Designing a nanobody against a threonine/serine exporter family protein

The binder covers a surface of helices and loops, rich in acidic side chains, on a threonine/serine exporter family protein from Enterocloster aldenensis. All structures and changes in binding described here are computed predictions, unconfirmed by measurement.

Target sequence: MEVSRYLDLFVDIGQAMLEAGAGIHRVEDTIYRLCGAYGLGRADIFAIRSLILVTIREDTGKSYTDSRRIYGIGTNMARLEELNALSRYICRERPEAAEIDSEKGRMRGEEDEGKI

Starting nanobody: QVQLVESGGGLVQAGGSLRLSCAVSGRTADIFHIGWFRQAPGKEREFVATIGTFWGNTLYADSVKGRFTISRDTAKNMVFLQMNSLKIEDTALYYCAVATKLSSSRRRDPDFYAYWGQGTQVTVSS

Modelled complex:
């Protein structure tokens, strides 16, 4: 349960990096490092311009897969710097999924500050 | 390591509009939340709005929801607060502030924010 939530968040970061113009190897390496920081298991990561595919295999034999279709790629160096800093922070501090998720979803942020 | 300079304050009639700007410089890549706070004389500093740097998630105080809009220009490291339908009770010194940590529960807490600007005065007259 928690593995798939972290996997989803880490693929979101990889997707944002790719959309901002990061090279394929950097995207794969970032997702790999994020997964490693939380001990999610063995990550097999495949990215191309149109697709990110990640499979996590735990030592128990359980596996989790997430895929993300990518519709557009731009160039945004400031965004890439922010995403790299975010990934380093997450690897270092290992915040709970809820803290990483705190910025996600514009609709939630506009509704109510009291939702926990 | 981070400097913030607010601008755009001034005197405006009730019902009017004003746009505040915050220029953020220095080590900006480690900033995860950017917020606006305000302080009226004799009152404590009050949360107004915040925006996340990653996905742009926004959060507003109930007293300003629907009237104020926070936005960000990532390329220029600028954050804005568009204030519409201003009321006399919006009169305050407005600060921008940045947080270098992630939190879901502390985004409204002034003590969560590490760096602050000097403030810009907004005065709403009848």
């Amino acid at each position: 349960m928690e593995v798939s939530r972290y996997l989803d968040l880490f693929v979101d970061i990889g997707q944002a990096m790719l959309e901002a113009g990061a090279g394929i190897h950097r995207v794969e390496d970032t997702i790999y490092r994020l997964c490693g920081a939380y001990g999610l298991g063995r990550a097999d990561i495949f990215a191309i311009r149109s697709l990110i595919l990640v499979t996590i295999r735990e030592d128990t034999g359980k596996s989790y897969t997430d895929s993300r279709r990518i519709y557009g790629i731009g160039t945004n160096m400031a965004r890439l710097e922010e995403l790299n800093a975010l990934s380093r922070y997450i690897c270092r501090e290992r915040p709970e999924a809820a803290e990483i998720d705190s910025e996600k979803g514009r609709m939630r942020g506009e509704e109510d500050e009291g939702k926990i | 390591q981070v400097q913030l300079v607010e601008s755009g304050g001034g005197l405006v009639q009730a019902g009017g509009s004003l746009r505040l700007s915050c220029a953020v410089s220095g080590r900006t890549a480690d900033i995860f939340h950017i917020g606006w706070f305000r302080q009226a004389p004799g009152k404590e500093r009050e949360f107004v709005a915040t925006i996340g740097t990653f996905w742009g998630n926004t959060l507003y105080a109930d007293s300003v929801k629907g009237r104020f809009t926070i936005s960000r220009d990532t390329a220029k490291n600028m954050v804005f607060l568009q204030m519409n339908s201003l009321k006399i009770e919006d009169t305050a010194l407005y600060y921008c502030a940045v947080a270098t940590k992630l939190s879901s529960s502390r985004r409204r807490d002034p003590d969560f924010y590490a760096y602050w600007g000097q403030g810009t005065q907004v005065t709403v007259s009848s």

Residues are numbered sequentially along each chain, not by an antibody scheme. Each design is made from and compared with the baseline, the best binder so far.

1. In this model, N to K at position 57 appears to leave the binder no better or worse at binding the target. In CDR2, N57 packs against target E103. Lysine keeps that contact, adds a backbone hydrogen bond there, touches G105 and forms a salt bridge with E113. These additions bring no clear benefit, and the baseline stands.

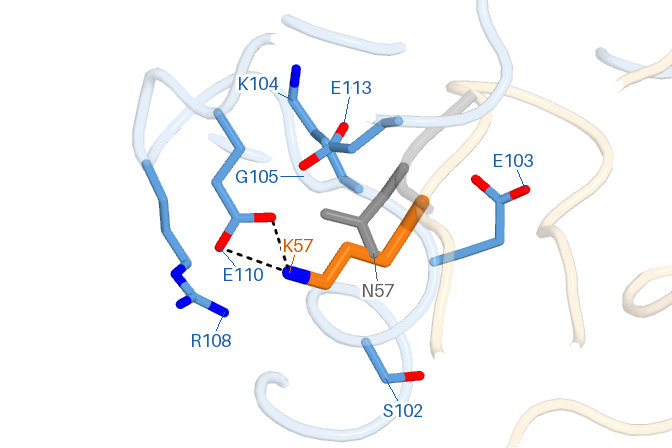
N to K at position 57 near target E103, G105 and E113, with the old side chain gray, the new one orange and target residues blue. Here and below, any dashes link polar atoms that lie close in one sampled model; only those that persist from model to model count as bonds in the text.

2. Following F to M at position 54, the binder is predicted to bind more strongly. Both side chains at this CDR2 position pack against target L86 and E103, while the backbone hydrogen-bonds to R79 and E103. Methionine also reaches E82, so its flexible chain may fit better than a rigid ring. This design becomes the baseline.

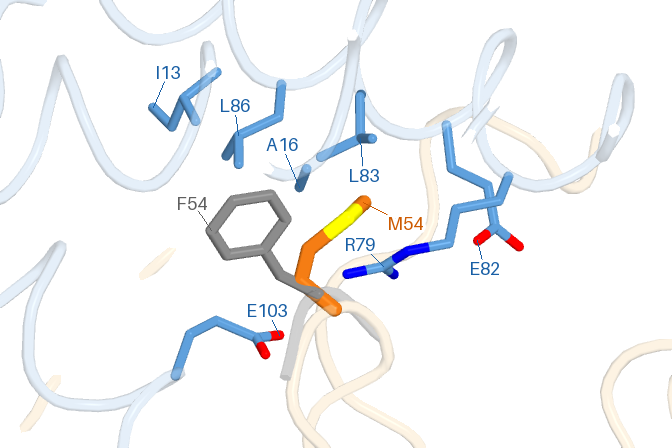
F to M at position 54, with target R79, E82, L86 and E103.

3. When you put N to K at position 57 into this new baseline, predicted affinity holds. Here N57 hydrogen-bonds to the backbone of target S102 and touches G105. Lysine trades these contacts for packing against target E103 and K104, apparently an even exchange. N57 stays.

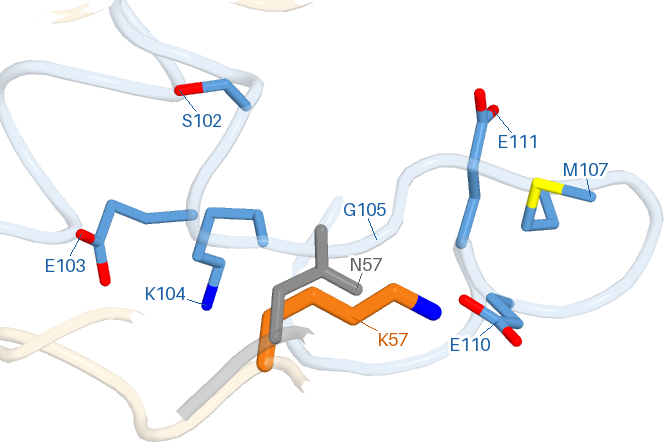
N to K at position 57, with target S102, E103, K104 and G105.

4. Under T to R at position 53, predicted affinity moves downward. Arginine keeps this CDR2 position's backbone hydrogen bond to target E103 and adds packing and a salt bridge with E82. However, binder W55 and N57 lose hydrogen bonds to target E103 and S102, respectively. The larger side chain may unsettle the loop, outweighing new contacts, and T53 is kept.

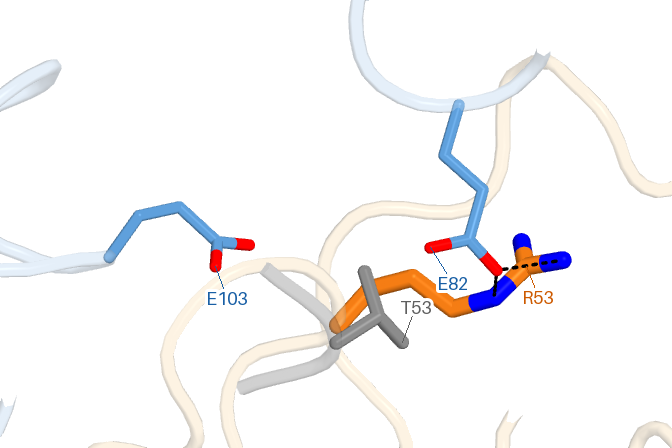
T to R at position 53, with target E82 and E103.

5. When introduced together, H to Y at position 33 and S to K at position 104 improve predicted binding. In CDR1, histidine only grazes target S102 and E103, whereas tyrosine hydrogen-bonds to the first and packs against the second. In CDR3, lysine keeps the backbone bond to target E99, exchanges packing on M107 for S102 and forms a salt bridge with E113, although binder S103 loses its bond to E99. Longer reach and complementary charge are both plausible explanations, but neither replacement is tested alone. Both enter the baseline.

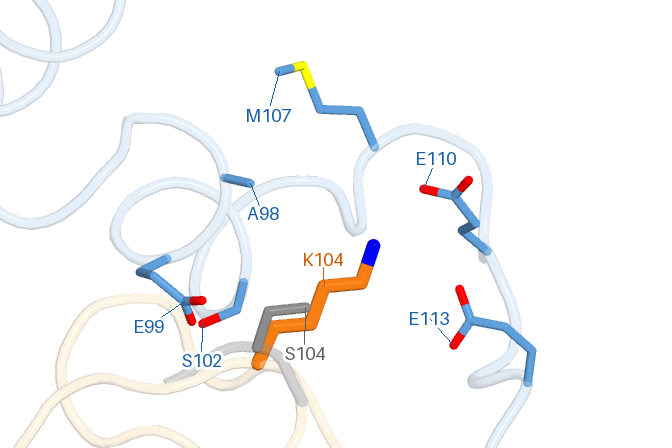
S to K at position 104, with target E99, S102, M107 and E113.

6. In this model, G to L at position 52 appears to leave binding about the same. Glycine in CDR2 lies at the edge of contact with target E103, and leucine merely brushes D101. Binder W55 shifts its packing from target L86 to A16, and binder N57 loses contact with E103. The added bulk finds little to hold, and G52 remains.

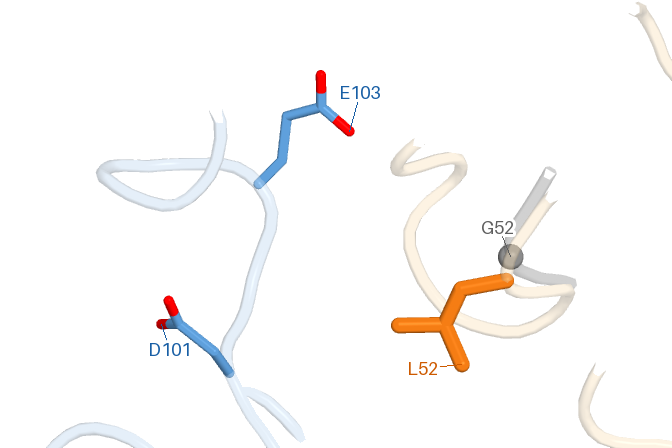
G to L at position 52, with target D101 and E103.

7. Following M to E at position 54, the binder is predicted to bind far more weakly. Methionine packs against target E82 and L86, but the glutamate design cannot be placed reliably on the target. A negative charge beside a leucine and two glutamates, E82 and E103, is probably unfavorable. M54 is retained.

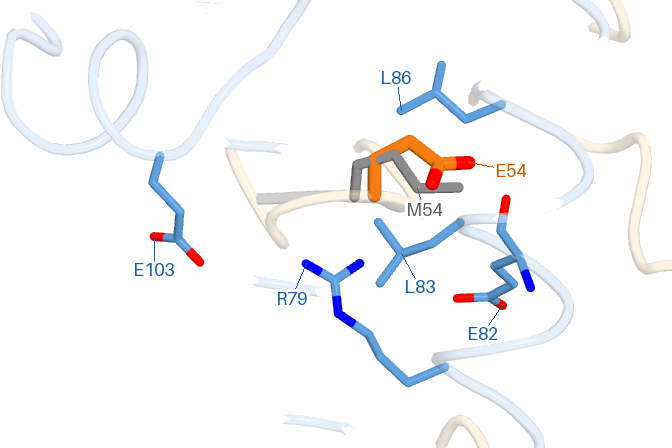
M to E at position 54, with target R79, E82, L86 and E103.

8. When you put L to I at position 59 into the binder, computed affinity holds. Neither side chain at this CDR2 position touches the target consistently, which may explain the indifference. Binder R107 gains a hydrogen bond to the backbone of target S102, but the baseline is unchanged.

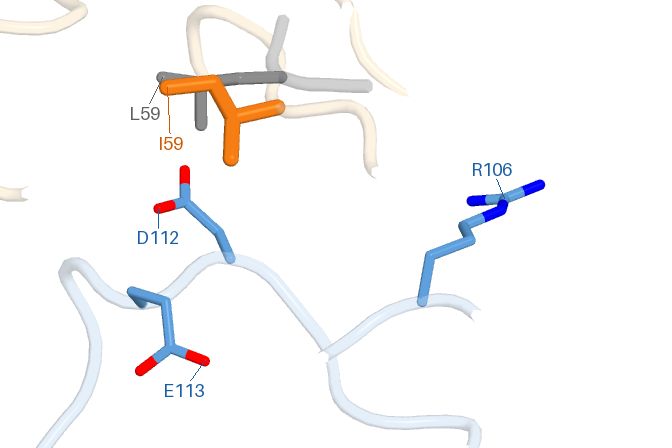
L to I at position 59, with target R106, D112 and E113.

9. Under R to I at position 107, predicted affinity does not move appreciably. This CDR3 arginine makes only glancing contact with target S102. Isoleucine packs against target I116, while binder N57 loses its bond to S102. The charge seems dispensable, but without a gain R107 stays.

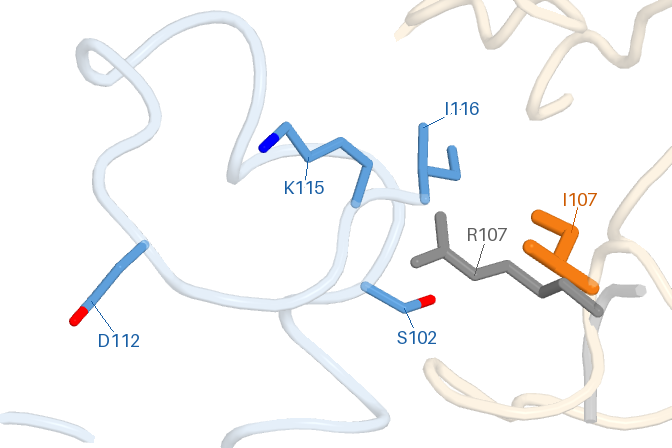
R to I at position 107, with target S102 and I116.

10. When introduced together, F to I at position 32 and R to H at position 108 greatly impair predicted binding. In CDR1, F32 packs against target L86 and Y89, whereas isoleucine reaches only Y89. In CDR3, histidine loses the arginine's faint contacts with target E113 and G114. Reduced hydrophobic packing is a plausible cause, though the two effects cannot be separated. Neither replacement is kept.

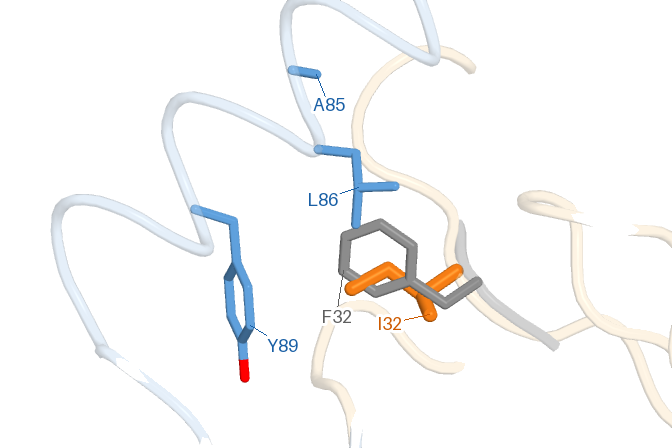
F to I at position 32, with target A85, L86 and Y89.

11. In this model, W to N at position 55 appears to leave the binder much worse at binding the target. The CDR2 tryptophan spans target I13, L86, E103 and K104. Asparagine hydrogen-bonds to the backbone of target S102 and touches E103 and G105, but reaches neither hydrophobic residue, and binder N57 loses contacts too. A small polar group apparently cannot replace the broad ring, so W55 stays.

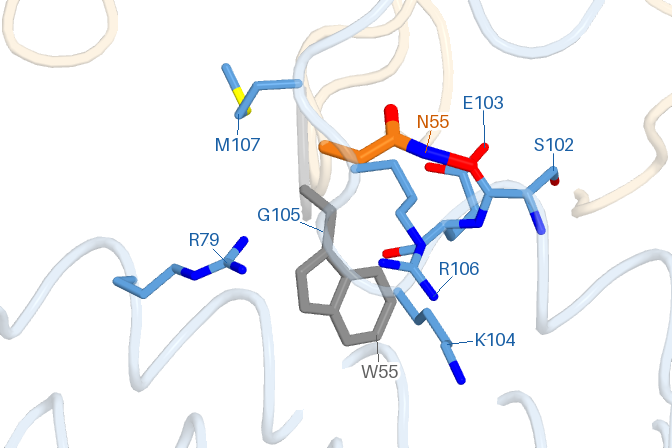
W to N at position 55, with target S102, E103, K104 and G105.

12. Following F to R at position 32 and L to P at position 59, the binder is expected to bind more weakly. Arginine still packs against target L86 and hydrogen-bonds to the backbone of A85, but loses Y89. Proline, like leucine, makes no lasting contact, yet could distort CDR2, where binder M54, W55 and N57 all change contacts. Either replacement may be responsible, and both are dropped.

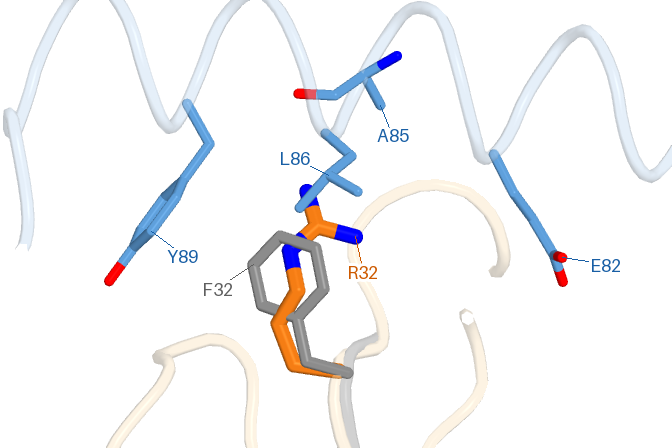
F to R at position 32, with target A85, L86 and Y89.

13. When you put L to I at position 102 into the binder, predicted affinity rises. This CDR3 residue keeps its packing and backbone hydrogen bond with target Y89 and now also reaches I100. Binder Y33 and W55 gain hydrogen bonds to target D101, while some CDR2 packing is lost or shifted. Branching nearer the backbone may suit this hydrophobic spot, and the design becomes the baseline.

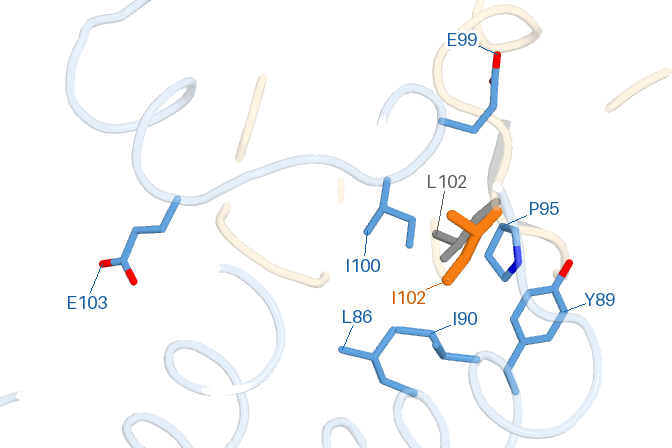
L to I at position 102, with target L86, Y89 and I100.

14. Under F to N at position 32 and K to S at position 101, predicted affinity moves sharply downward. In the baseline, F32 packs against target L86 and Y89, and K101 in CDR3 just grazes Y89. The new design has no dependable binding pose. Loss of the aromatic ring is a likely contributor, although it is not isolated. The baseline stands.

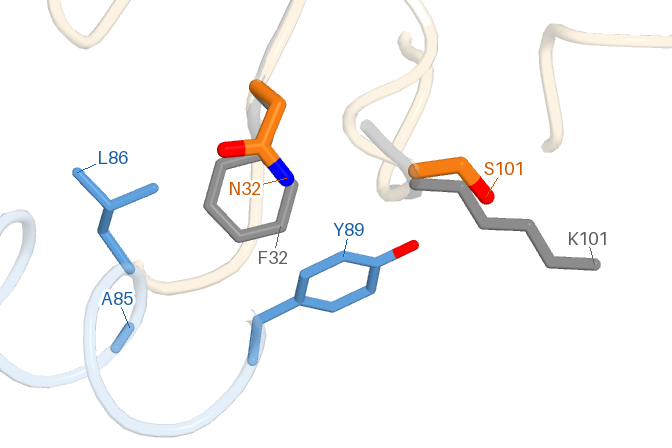
F to N at position 32 and K to S at position 101, laid onto the earlier design's pose, with target A85, L86 and Y89.

15. When introduced into this binder, G to V at position 52 has no clear effect on predicted binding. Valine packs against target D101, which glycine hardly reaches. Binder M54 gains packing and binder R107 a salt bridge, but binder N57 and I102 lose contact with target D101 and I100, respectively. These changes may cancel, and G52 is kept.

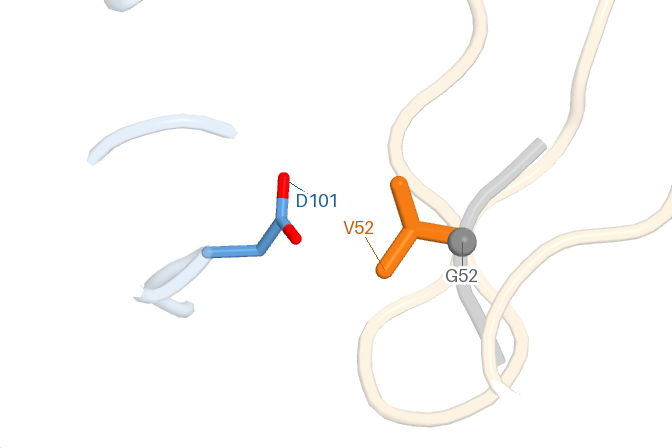
G to V at position 52, with target D101.

The best binder is design 13, which carries Y33, M54, I102 and K104. It has a confidently modelled interface and is predicted to bind far better than the starting nanobody.

Final sequence: QVQLVESGGGLVQAGGSLRLSCAVSGRTADIFYIGWFRQAPGKEREFVATIGTMWGNTLYADSVKGRFTISRDTAKNMVFLQMNSLKIEDTALYYCAVATKISKSRRRDPDFYAYWGQGTQVTVSS

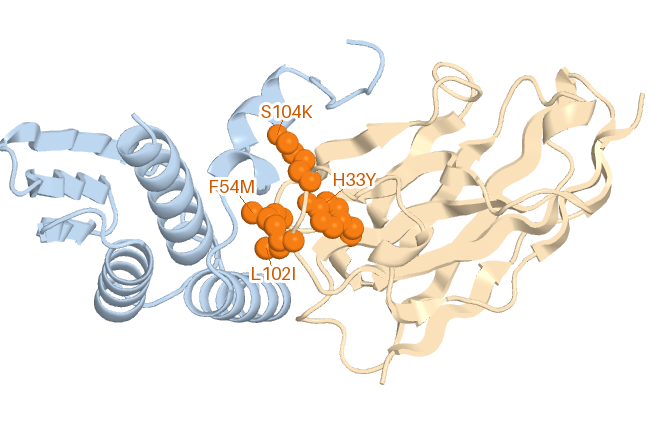
The final complex, with the target pale blue, the binder pale orange and side chains that differ from the start shown as orange spheres.

The predictions favor hydrophobic side chains over the target's nonpolar residues. Binder W55 supplies a broad ring against target I13, A16 and their neighbors, M54 a flexible chain against L86 and I100, and I102 a branched one against Y89 and I100. Binder F32 covers target L86 and Y89, and every design lacking it fares worse, though always with a second replacement present.

Around this core, the models favor polar partners for the target's acidic residues. Binder Y33 hydrogen-bonds to target D101, binder S103, K104 and S105 to E99, and framework R72 and K65 form salt bridges with E82 and with E111 and E113, respectively. Y33 and K104 are supported only as a pair, and K104 lacks its earlier salt bridge in the final model. Binder positions 52, 57 and 107 tolerate the replacements tried without benefit, as does isoleucine at 59. The predictions argue against arginine at 53, an acid at 54, a small polar residue at 55 and, less certainly, giving up the ring at 32.